Mutating a minibinder against a rice K-box protein

The starting design was a 67-residue minibinder that laid two helices against a largely helical target, a K-box domain-containing protein from Oryza (possibly just one domain of it).

Target sequence: MVTGREEEGRHHRVEEATEKEMVIAVDTNDKEGKATMLDDEKAILEQQIVTETARLEELRRINRKLEIKLIVCDLMSGRRNNLDDLSVDILEDVQMAIVKHRLEIRKRIKELRSMDSSKPT

Starting binder: QAKAKAKGSKAERRSILIKSIYRAIRYNALAERILSIADQNPNGGIPKFIKKLEKLEEEPEEEEEEE

Modelled complex:
């Protein structure tokens, strides 16, 4: 039931159709139900924090990989010829990326050698 | 770097790592150029260059210094 005809406003973003667990708390007219509602709202906020934190961590991981890839590319092209401004942590990641690249090179060489089985070279 | 005496000092480890990176970058860059030529010329004398690459991977010392 995803027809977007919901009014908009409050329940409109109610993807809470996907997170129904709190739909009831609003309905309690018990005056103490306020404490339950606050607990539900706290749980929702805590879940949002967890989700956004994980997303930030993933973006940082991706950014780090891209940063390392750029450093390797700059080194191979000659645009960078100095590593003295890089931390040891970054240098270790650069080394790891270079090792992975070397393994790919070895694989490609093996493929070429096996295709050249009849032509010694 | 008076503290290098501390052994496994951060500066010494870093220097070793940097040298290792330069050596490997030179090899990988050369290998990629050769493999690119091989991809463009499937019948050319590729195995000769590949043998040279494998030798460089095993004996990096002297040839690196020639830079």
């Amino acid at each position: 039931m995803v027809t977007g005809r919901e009014e908009e406003g409050r329940h409109h973003r109610v993807e809470e159709a996907t997170e129904k667990e709190m739909v009831i708390a609003v309905d309690t007219n018990d005056k103490e139900g306020k404490a339950t509602m606050l607990d539900d709202e706290k749980a929702i906020l805590e879940q949002q924090i967890v989700t956004e934190t994980a997303r930030l961590e993933e973006l940082r991981r991706i950014n780090r990989k891209l940063e390392i890839k750029l450093i390797v590319c700059d080194l191979m092209s000659g645009r960078r010829n100095n590593l003295d401004d890089l931390s040891v942590d970054i240098l270790e990641d650069v080394q790891m990326a270079i090792v992975k690249h070397r393994l790919e090179i070895r694989k490609r060489i093996k493929e070429l050698r096996s295709m050249d089985s009849s032509k010694p070279t | 770097q008076a503290k290098a005496k501390a052994k496994g000092s951060k500066a010494e480890r870093r220097s070793i790592l940097i040298k290792s990176i330069y050596r490997a970058i030179r090899y990988n860059a050369l290998a990629e150029r050769i493999l690119s030529i091989a991809d463009q010329n499937p019948n050319g004398g590729i195995p000769k260059f590949i043998k040279k690459l494998e030798k460089l991977e095993e004996e990096p010392e002297e040839e690196e210094e020639e830079e």

All structures and binding changes here were computed, and none was checked by measurement.

On the binder's first helix, Leu17, Ile18, Ile21 and Ile25 covered a hydrophobic patch that included target Leu83, Leu91 and Ile98, while Arg14 and Tyr22 hydrogen-bonded to the backbone of a target loop. Further along, binder Asn28, Glu32 and Leu35 met the target helix bearing His101, Ile105 and Arg108. The binder's second helix added hydrophobic contacts and salt bridges. Each mutant was made from, and compared with, the current lead, the best design up to that point.

1. The Leu35Ile mutant's predicted affinity stayed about level with the starting design's, and the lead was unchanged. Like leucine, isoleucine rested against target Ile105 and Arg108, suggesting that either hydrophobic shape suited the site. Binder Ala38 also reached target Leu112, and Asp39 paired with target Arg108, without evident benefit.

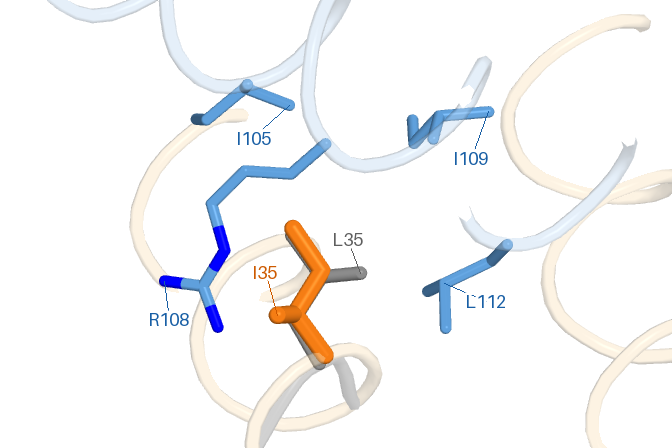
Leu35Ile near target Ile105, Arg108, Ile109 and Leu112, with the old side chain gray, the new one orange and target residues blue. Dashes in these pictures mark polar contacts in a single prediction; some don't hold up in repeat predictions, and the text doesn't count them.

2. As for Leu35Gln, the binder was predicted to bind far worse. No reliable bound arrangement emerged, so there were no new contacts to inspect. A polar amide was plausibly a poor partner for target Ile105 and the aliphatic stem of Arg108.

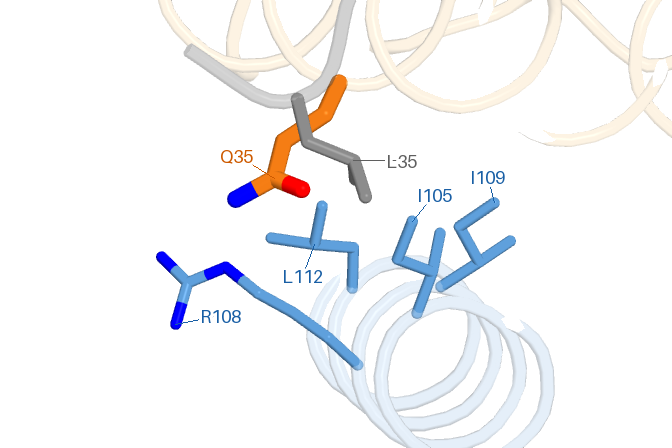
Leu35Gln near target Ile105, Arg108, Ile109 and Leu112.

3. The binder was altered by Ser20Asn/Ile25Phe/Leu35Asp. Its modelled grip loosened greatly, and it could not be placed with confidence. Ser20 had hydrogen-bonded to target Gln95, and Ile25 had nestled against target Leu75, Met76 and Ile98. Any of the mutations could have hurt, though a charge at position 35 fitted the suspicion raised by glutamine.

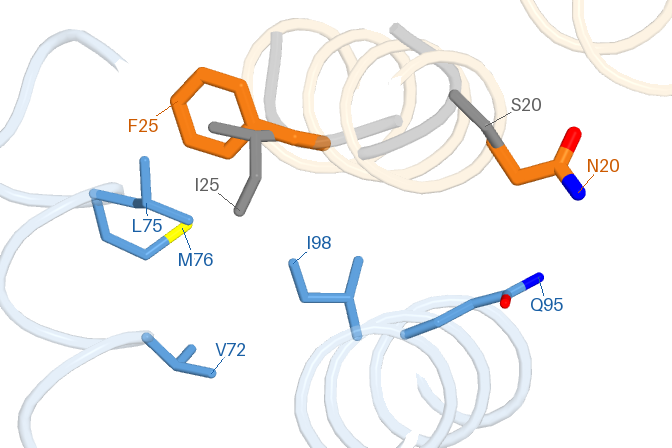
Ile25Phe and Ser20Asn near target Val72, Leu75, Met76, Gln95 and Ile98.

4. For Ser20Asn/Leu35Gly/Ile50Arg, the takeaway was a large predicted loss of binding, again without a trustworthy complex. Glycine removed the side chain at 35 and tends to destabilize helices, while arginine put a charge where Ile50 had touched target Ile109 and Leu112. Neither effect could be separated from that of Ser20Asn.

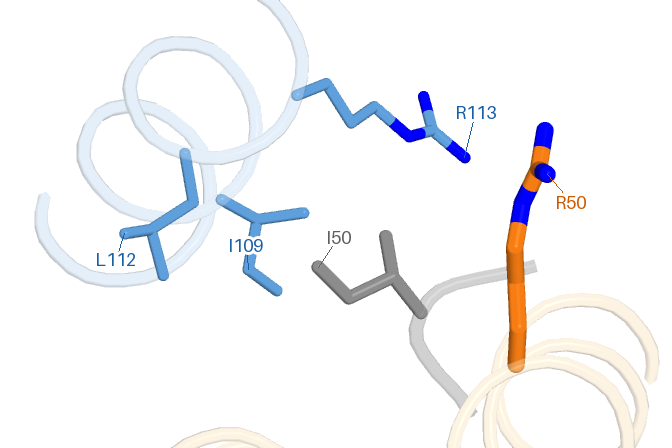
Ile50Arg near target Ile109, Leu112 and Arg113.

5. The Arg14Leu/Asp39Trp/Pro47Tyr mutant's computed affinity roughly matched the current lead's, and it was not adopted. Leu14 gave up arginine's hydrogen bonds to the backbone of target Leu83, Asp84 and Leu86, only grazing Val88 and Leu91. Trp39 found no lasting partner, and position 47 traded target Asp116 for Pro120. Either those hydrogen bonds were dispensable or another change offset their loss.

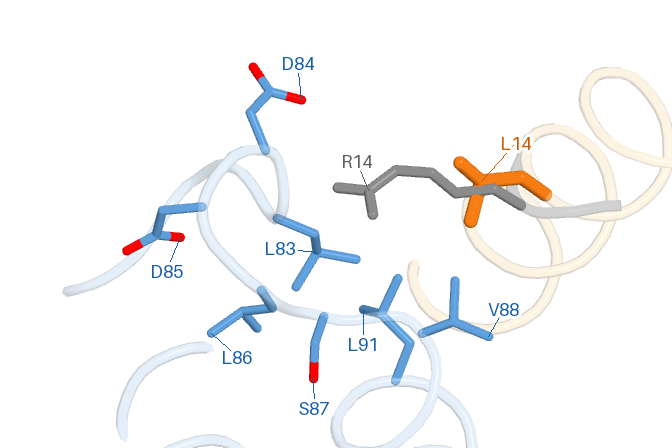
Arg14Leu beside target residues Leu83 through Val88, and Leu91.

6. With Asn28Phe, the binder ended up binding far worse in the prediction. Asparagine had hydrogen-bonded to target His101, Arg102 and the backbone of Ile98. The ring touched target Met76, His101 and Ile105 but could make none of those bonds, and binder Glu32 lost its salt bridge to target Arg108. Hydrophobic bulk apparently could not replace this polar network.

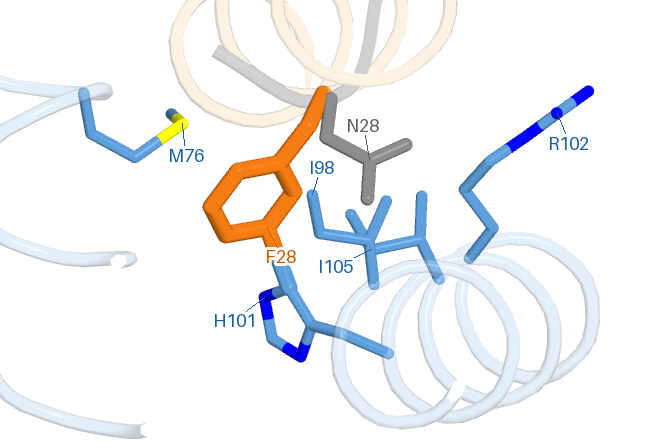
Asn28Phe among target Met76, Ile98, His101, Arg102 and Ile105.

7. Ile21Val/Glu32Asn/Leu35Ile came next, and the binder's predicted hold weakened sharply. The smaller Val21 no longer reached target Leu91 or Ile98. Asn32 kept a hydrogen bond to target His101 but lacked the charge for a salt bridge with Arg108. Since Leu35Ile alone had been tolerated, suspicion fell on the other two mutations.

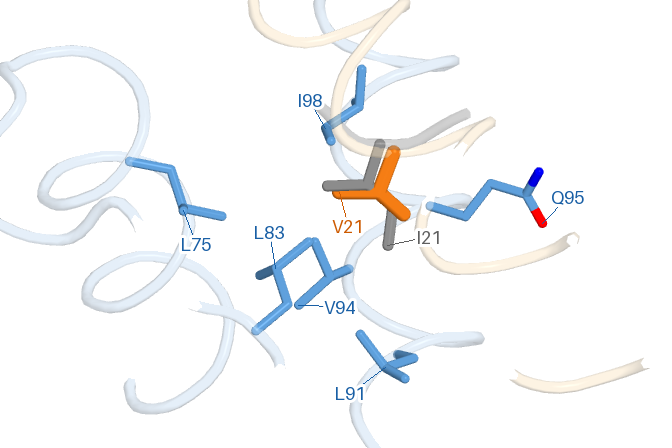
Ile21Val among target Leu75, Leu83, Leu91, Val94, Gln95 and Ile98.

8. The verdict on Arg14His/Leu17Phe/Glu57Trp was that computed binding deteriorated. His14 lost the bonds to the target loop, while Phe17 kept leucine's partners. Trp57 spread across target Arg102, Ile105, Arg106 and Ile109 but forfeited glutamate's salt bridges to the arginines. Binder Ile21 also slipped off target Val94 and Ile98, leaving several possible causes.

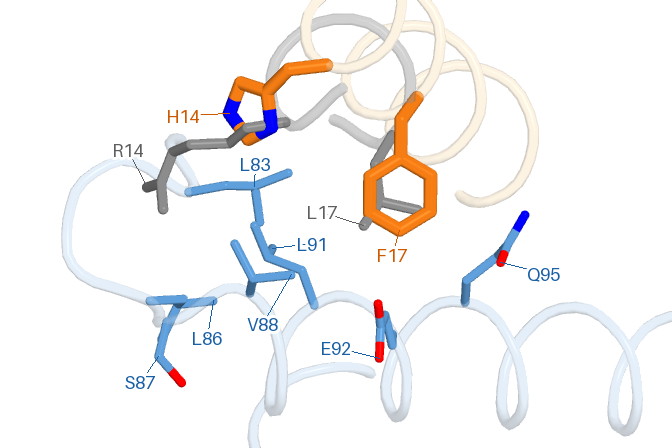
Arg14His and Leu17Phe near target Leu83, Leu86, Ser87, Val88, Leu91, Glu92 and Gln95.

9. The Pro47Ser mutant's affinity was predicted to stay near that of the current lead, which remained in place. Proline had leaned against target Asp116, and serine made a backbone hydrogen bond with it instead. Binder Ile50 lost touch with target Ile109. Position 47, at the edge of the interface, seemed undemanding.

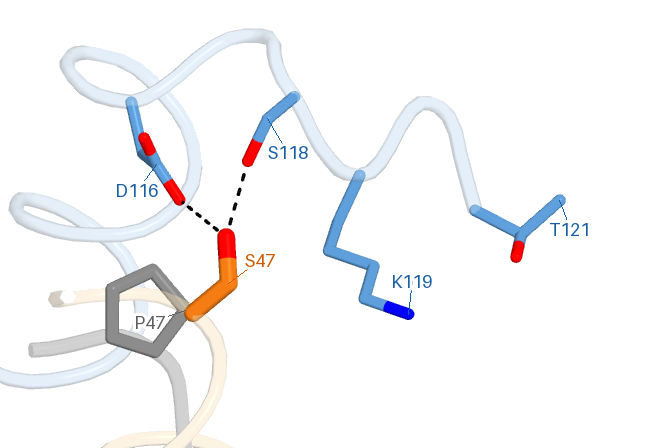
Pro47Ser near target Asp116, Ser118, Lys119 and Thr121.

10. As for Ala6Met/Ala29Gln/Pro60Tyr, the binder was predicted to bind better, and this mutant became the current lead. Ala29 had simply touched target Met76, whereas glutamine kept that contact and hydrogen-bonded to the backbone of Leu75 and Met76. Tyr60 reached target Arg102, which proline had not, and Met6 made no persistent contact. Gln29 and Tyr60 were both plausible contributors, but neither was tested alone.

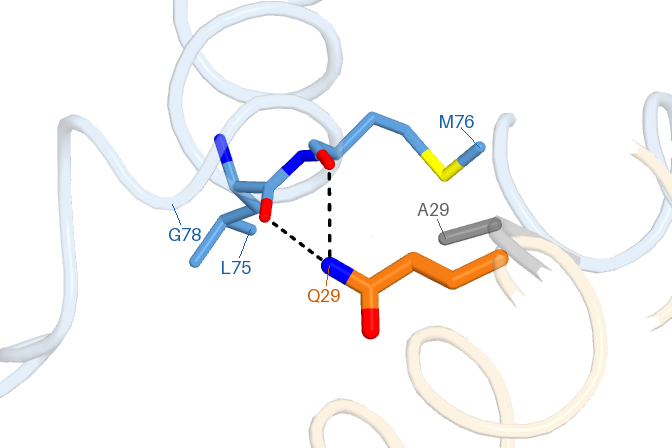
Ala29Gln near target Leu75, Met76 and Gly78.

11. The new lead was altered by Lys10Leu/Ile21Trp/Glu57Asp, and its modelled grip loosened. Leu10 merely brushed target Val88. Trp21 added contact with target Leu75 and a hydrogen bond to Gln95, but binder Ser20 and Tyr22 lost bonds to target Gln95 and Asn81, perhaps through crowding. The shorter Asp57 kept the salt bridge to target Arg106 but not to Arg102.

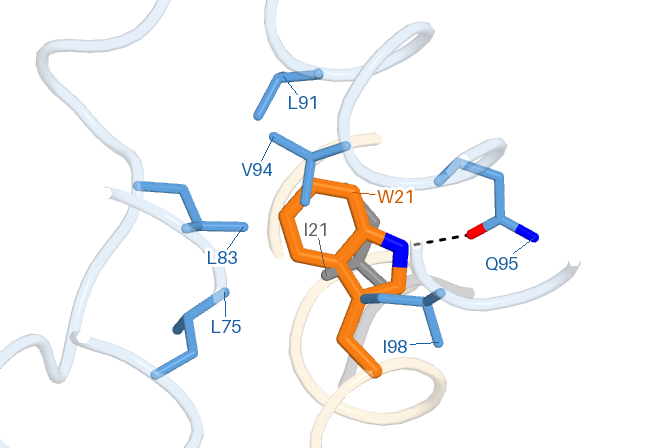
Ile21Trp among target Leu75, Leu83, Leu91, Val94, Gln95 and Ile98.

12. For Glu54Asn, the takeaway was that predicted binding held steady, so the lead stood. A salt bridge to target Arg113 became a hydrogen bond, suggesting that a neutral polar partner was enough for this arginine.

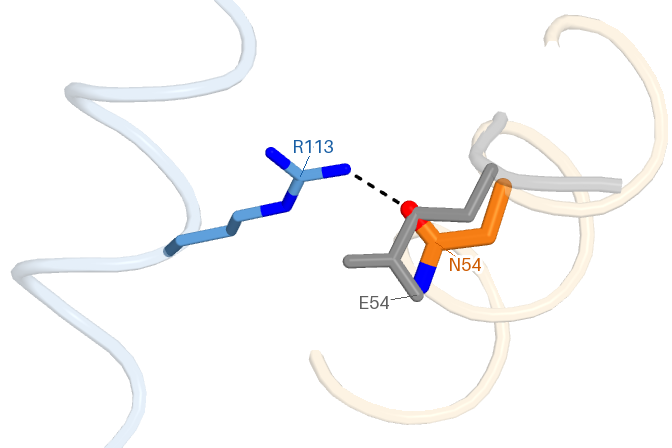
Glu54Asn beside target Arg113.

13. The Glu32Gln/Leu53Ile/Tyr60Leu mutant's computed affinity sank far below the current lead's. Gln32 still hydrogen-bonded to target His101 but lost the Arg108 salt bridge and the contact with Ile105. Ile53 preserved contact with target Ile109, while Leu60 scarcely reached Arg102. As in mutant 7, binder Asp39 took up target Arg108 without rescuing the design.

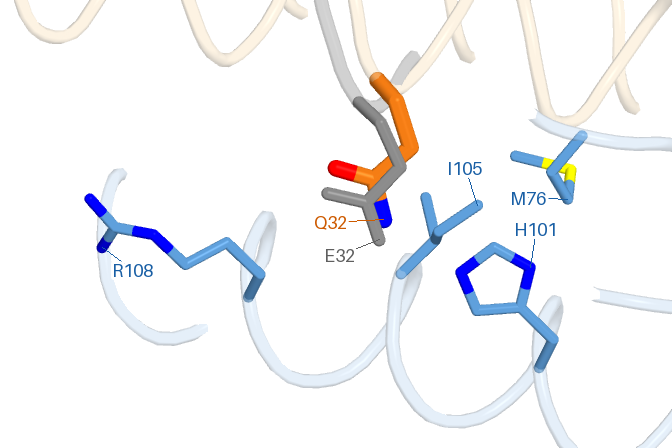
Glu32Gln near target Met76, His101, Ile105 and Arg108.

14. With Glu32Arg/Ile46Phe/Tyr60Trp, the binder ended up with much weaker predicted binding. Arg32 paired with target Glu104 in place of Arg108, and binder Asn28 lost its hydrogen bonds to target Ile98 and His101. Phe46 sat more fully against target Leu112, Met115 and Asp116, and Trp60 added Ile98. Every replacement of Glu32 had accompanied a large predicted loss, implicating its charge, although always alongside other mutations.

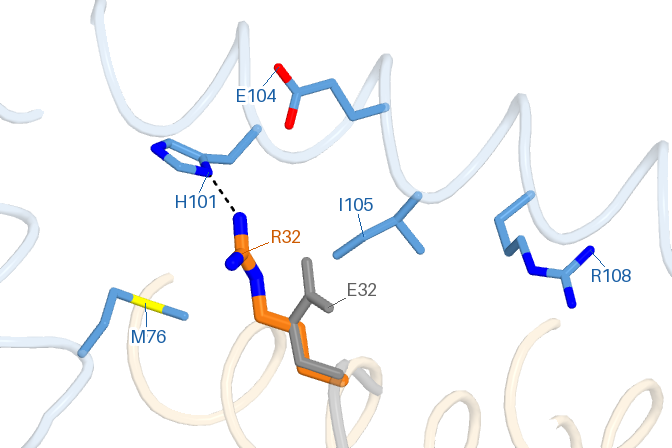
Glu32Arg near target Met76, His101, Glu104, Ile105 and Arg108.

15. The binder was altered by Leu17Tyr. Its predicted grip stayed much as it was, and the mutation was not kept. Tyrosine retained target Leu91, Glu92 and Gln95 and extended to Val88. The site seemed to have room for a ring without rewarding one.

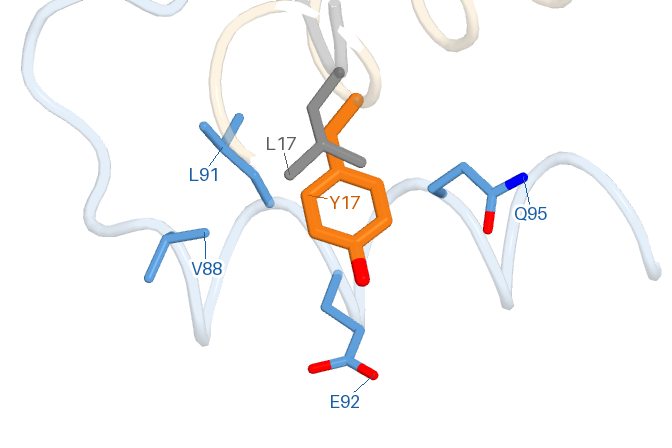
Leu17Tyr near target Val88, Leu91, Glu92 and Gln95.

16. The verdict on Ala31Phe was that predicted binding improved, making it the current lead. Alanine had touched only target Ile105, whereas the ring spanned Arg102, Ile105 and Ile109, although binder Tyr27 lost contact with Arg102. The gain probably came from covering more hydrophobic surface and, unlike at position 28, sacrificing no hydrogen bonds.

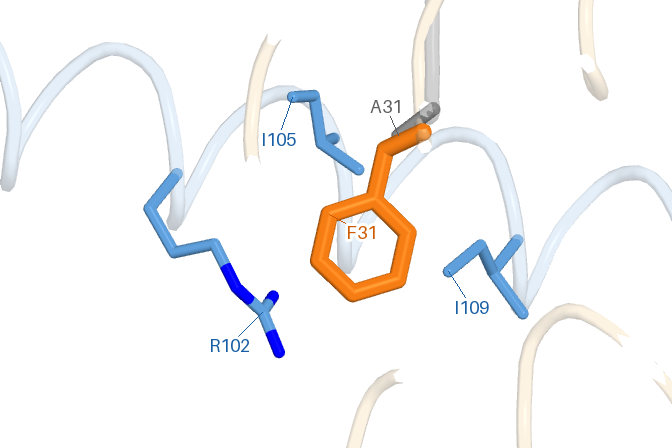
Ala31Phe against target Arg102, Ile105 and Ile109.

The best design overall carried Ala6Met/Ala29Gln/Ala31Phe/Pro60Tyr. It had a confidently modelled interface and was predicted to bind better than the starting design.

Final binder: QAKAKMKGSKAERRSILIKSIYRAIRYNQLFERILSIADQNPNGGIPKFIKKLEKLEEEYEEEEEEE

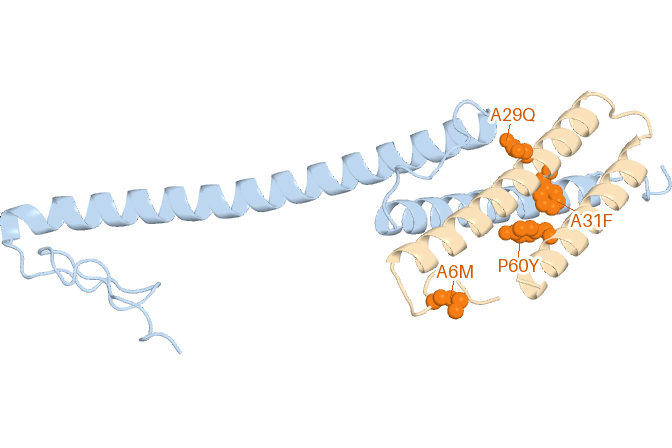
The final complex, with the target pale blue, the binder pale orange and side chains that differ from the start as orange spheres.

Against this target, the predictions favored a binder that covered two hydrophobic patches and kept the polar network between them. Around target Leu83, Leu91 and Ile98, that meant nonpolar residues at binder positions 17, 18, 21 and 25, with both smaller and larger replacements for Ile21 appearing in poorer mutants. Along target Ile105 to Leu112, it meant phenylalanine at binder position 31 and leucine or isoleucine at 35. Between the patches, the favored binder residues were Asn28 for hydrogen bonding and, less certainly, Gln29 for the target backbone and Glu32 and Glu57 for target Arg108 and Arg102. Binder positions 17, 47 and 54 tolerated some change. The predictions argued against a polar residue or glycine at 35, a ring at 28, loss of the negative charge at 32, and added bulk that cost existing hydrogen bonds or salt bridges.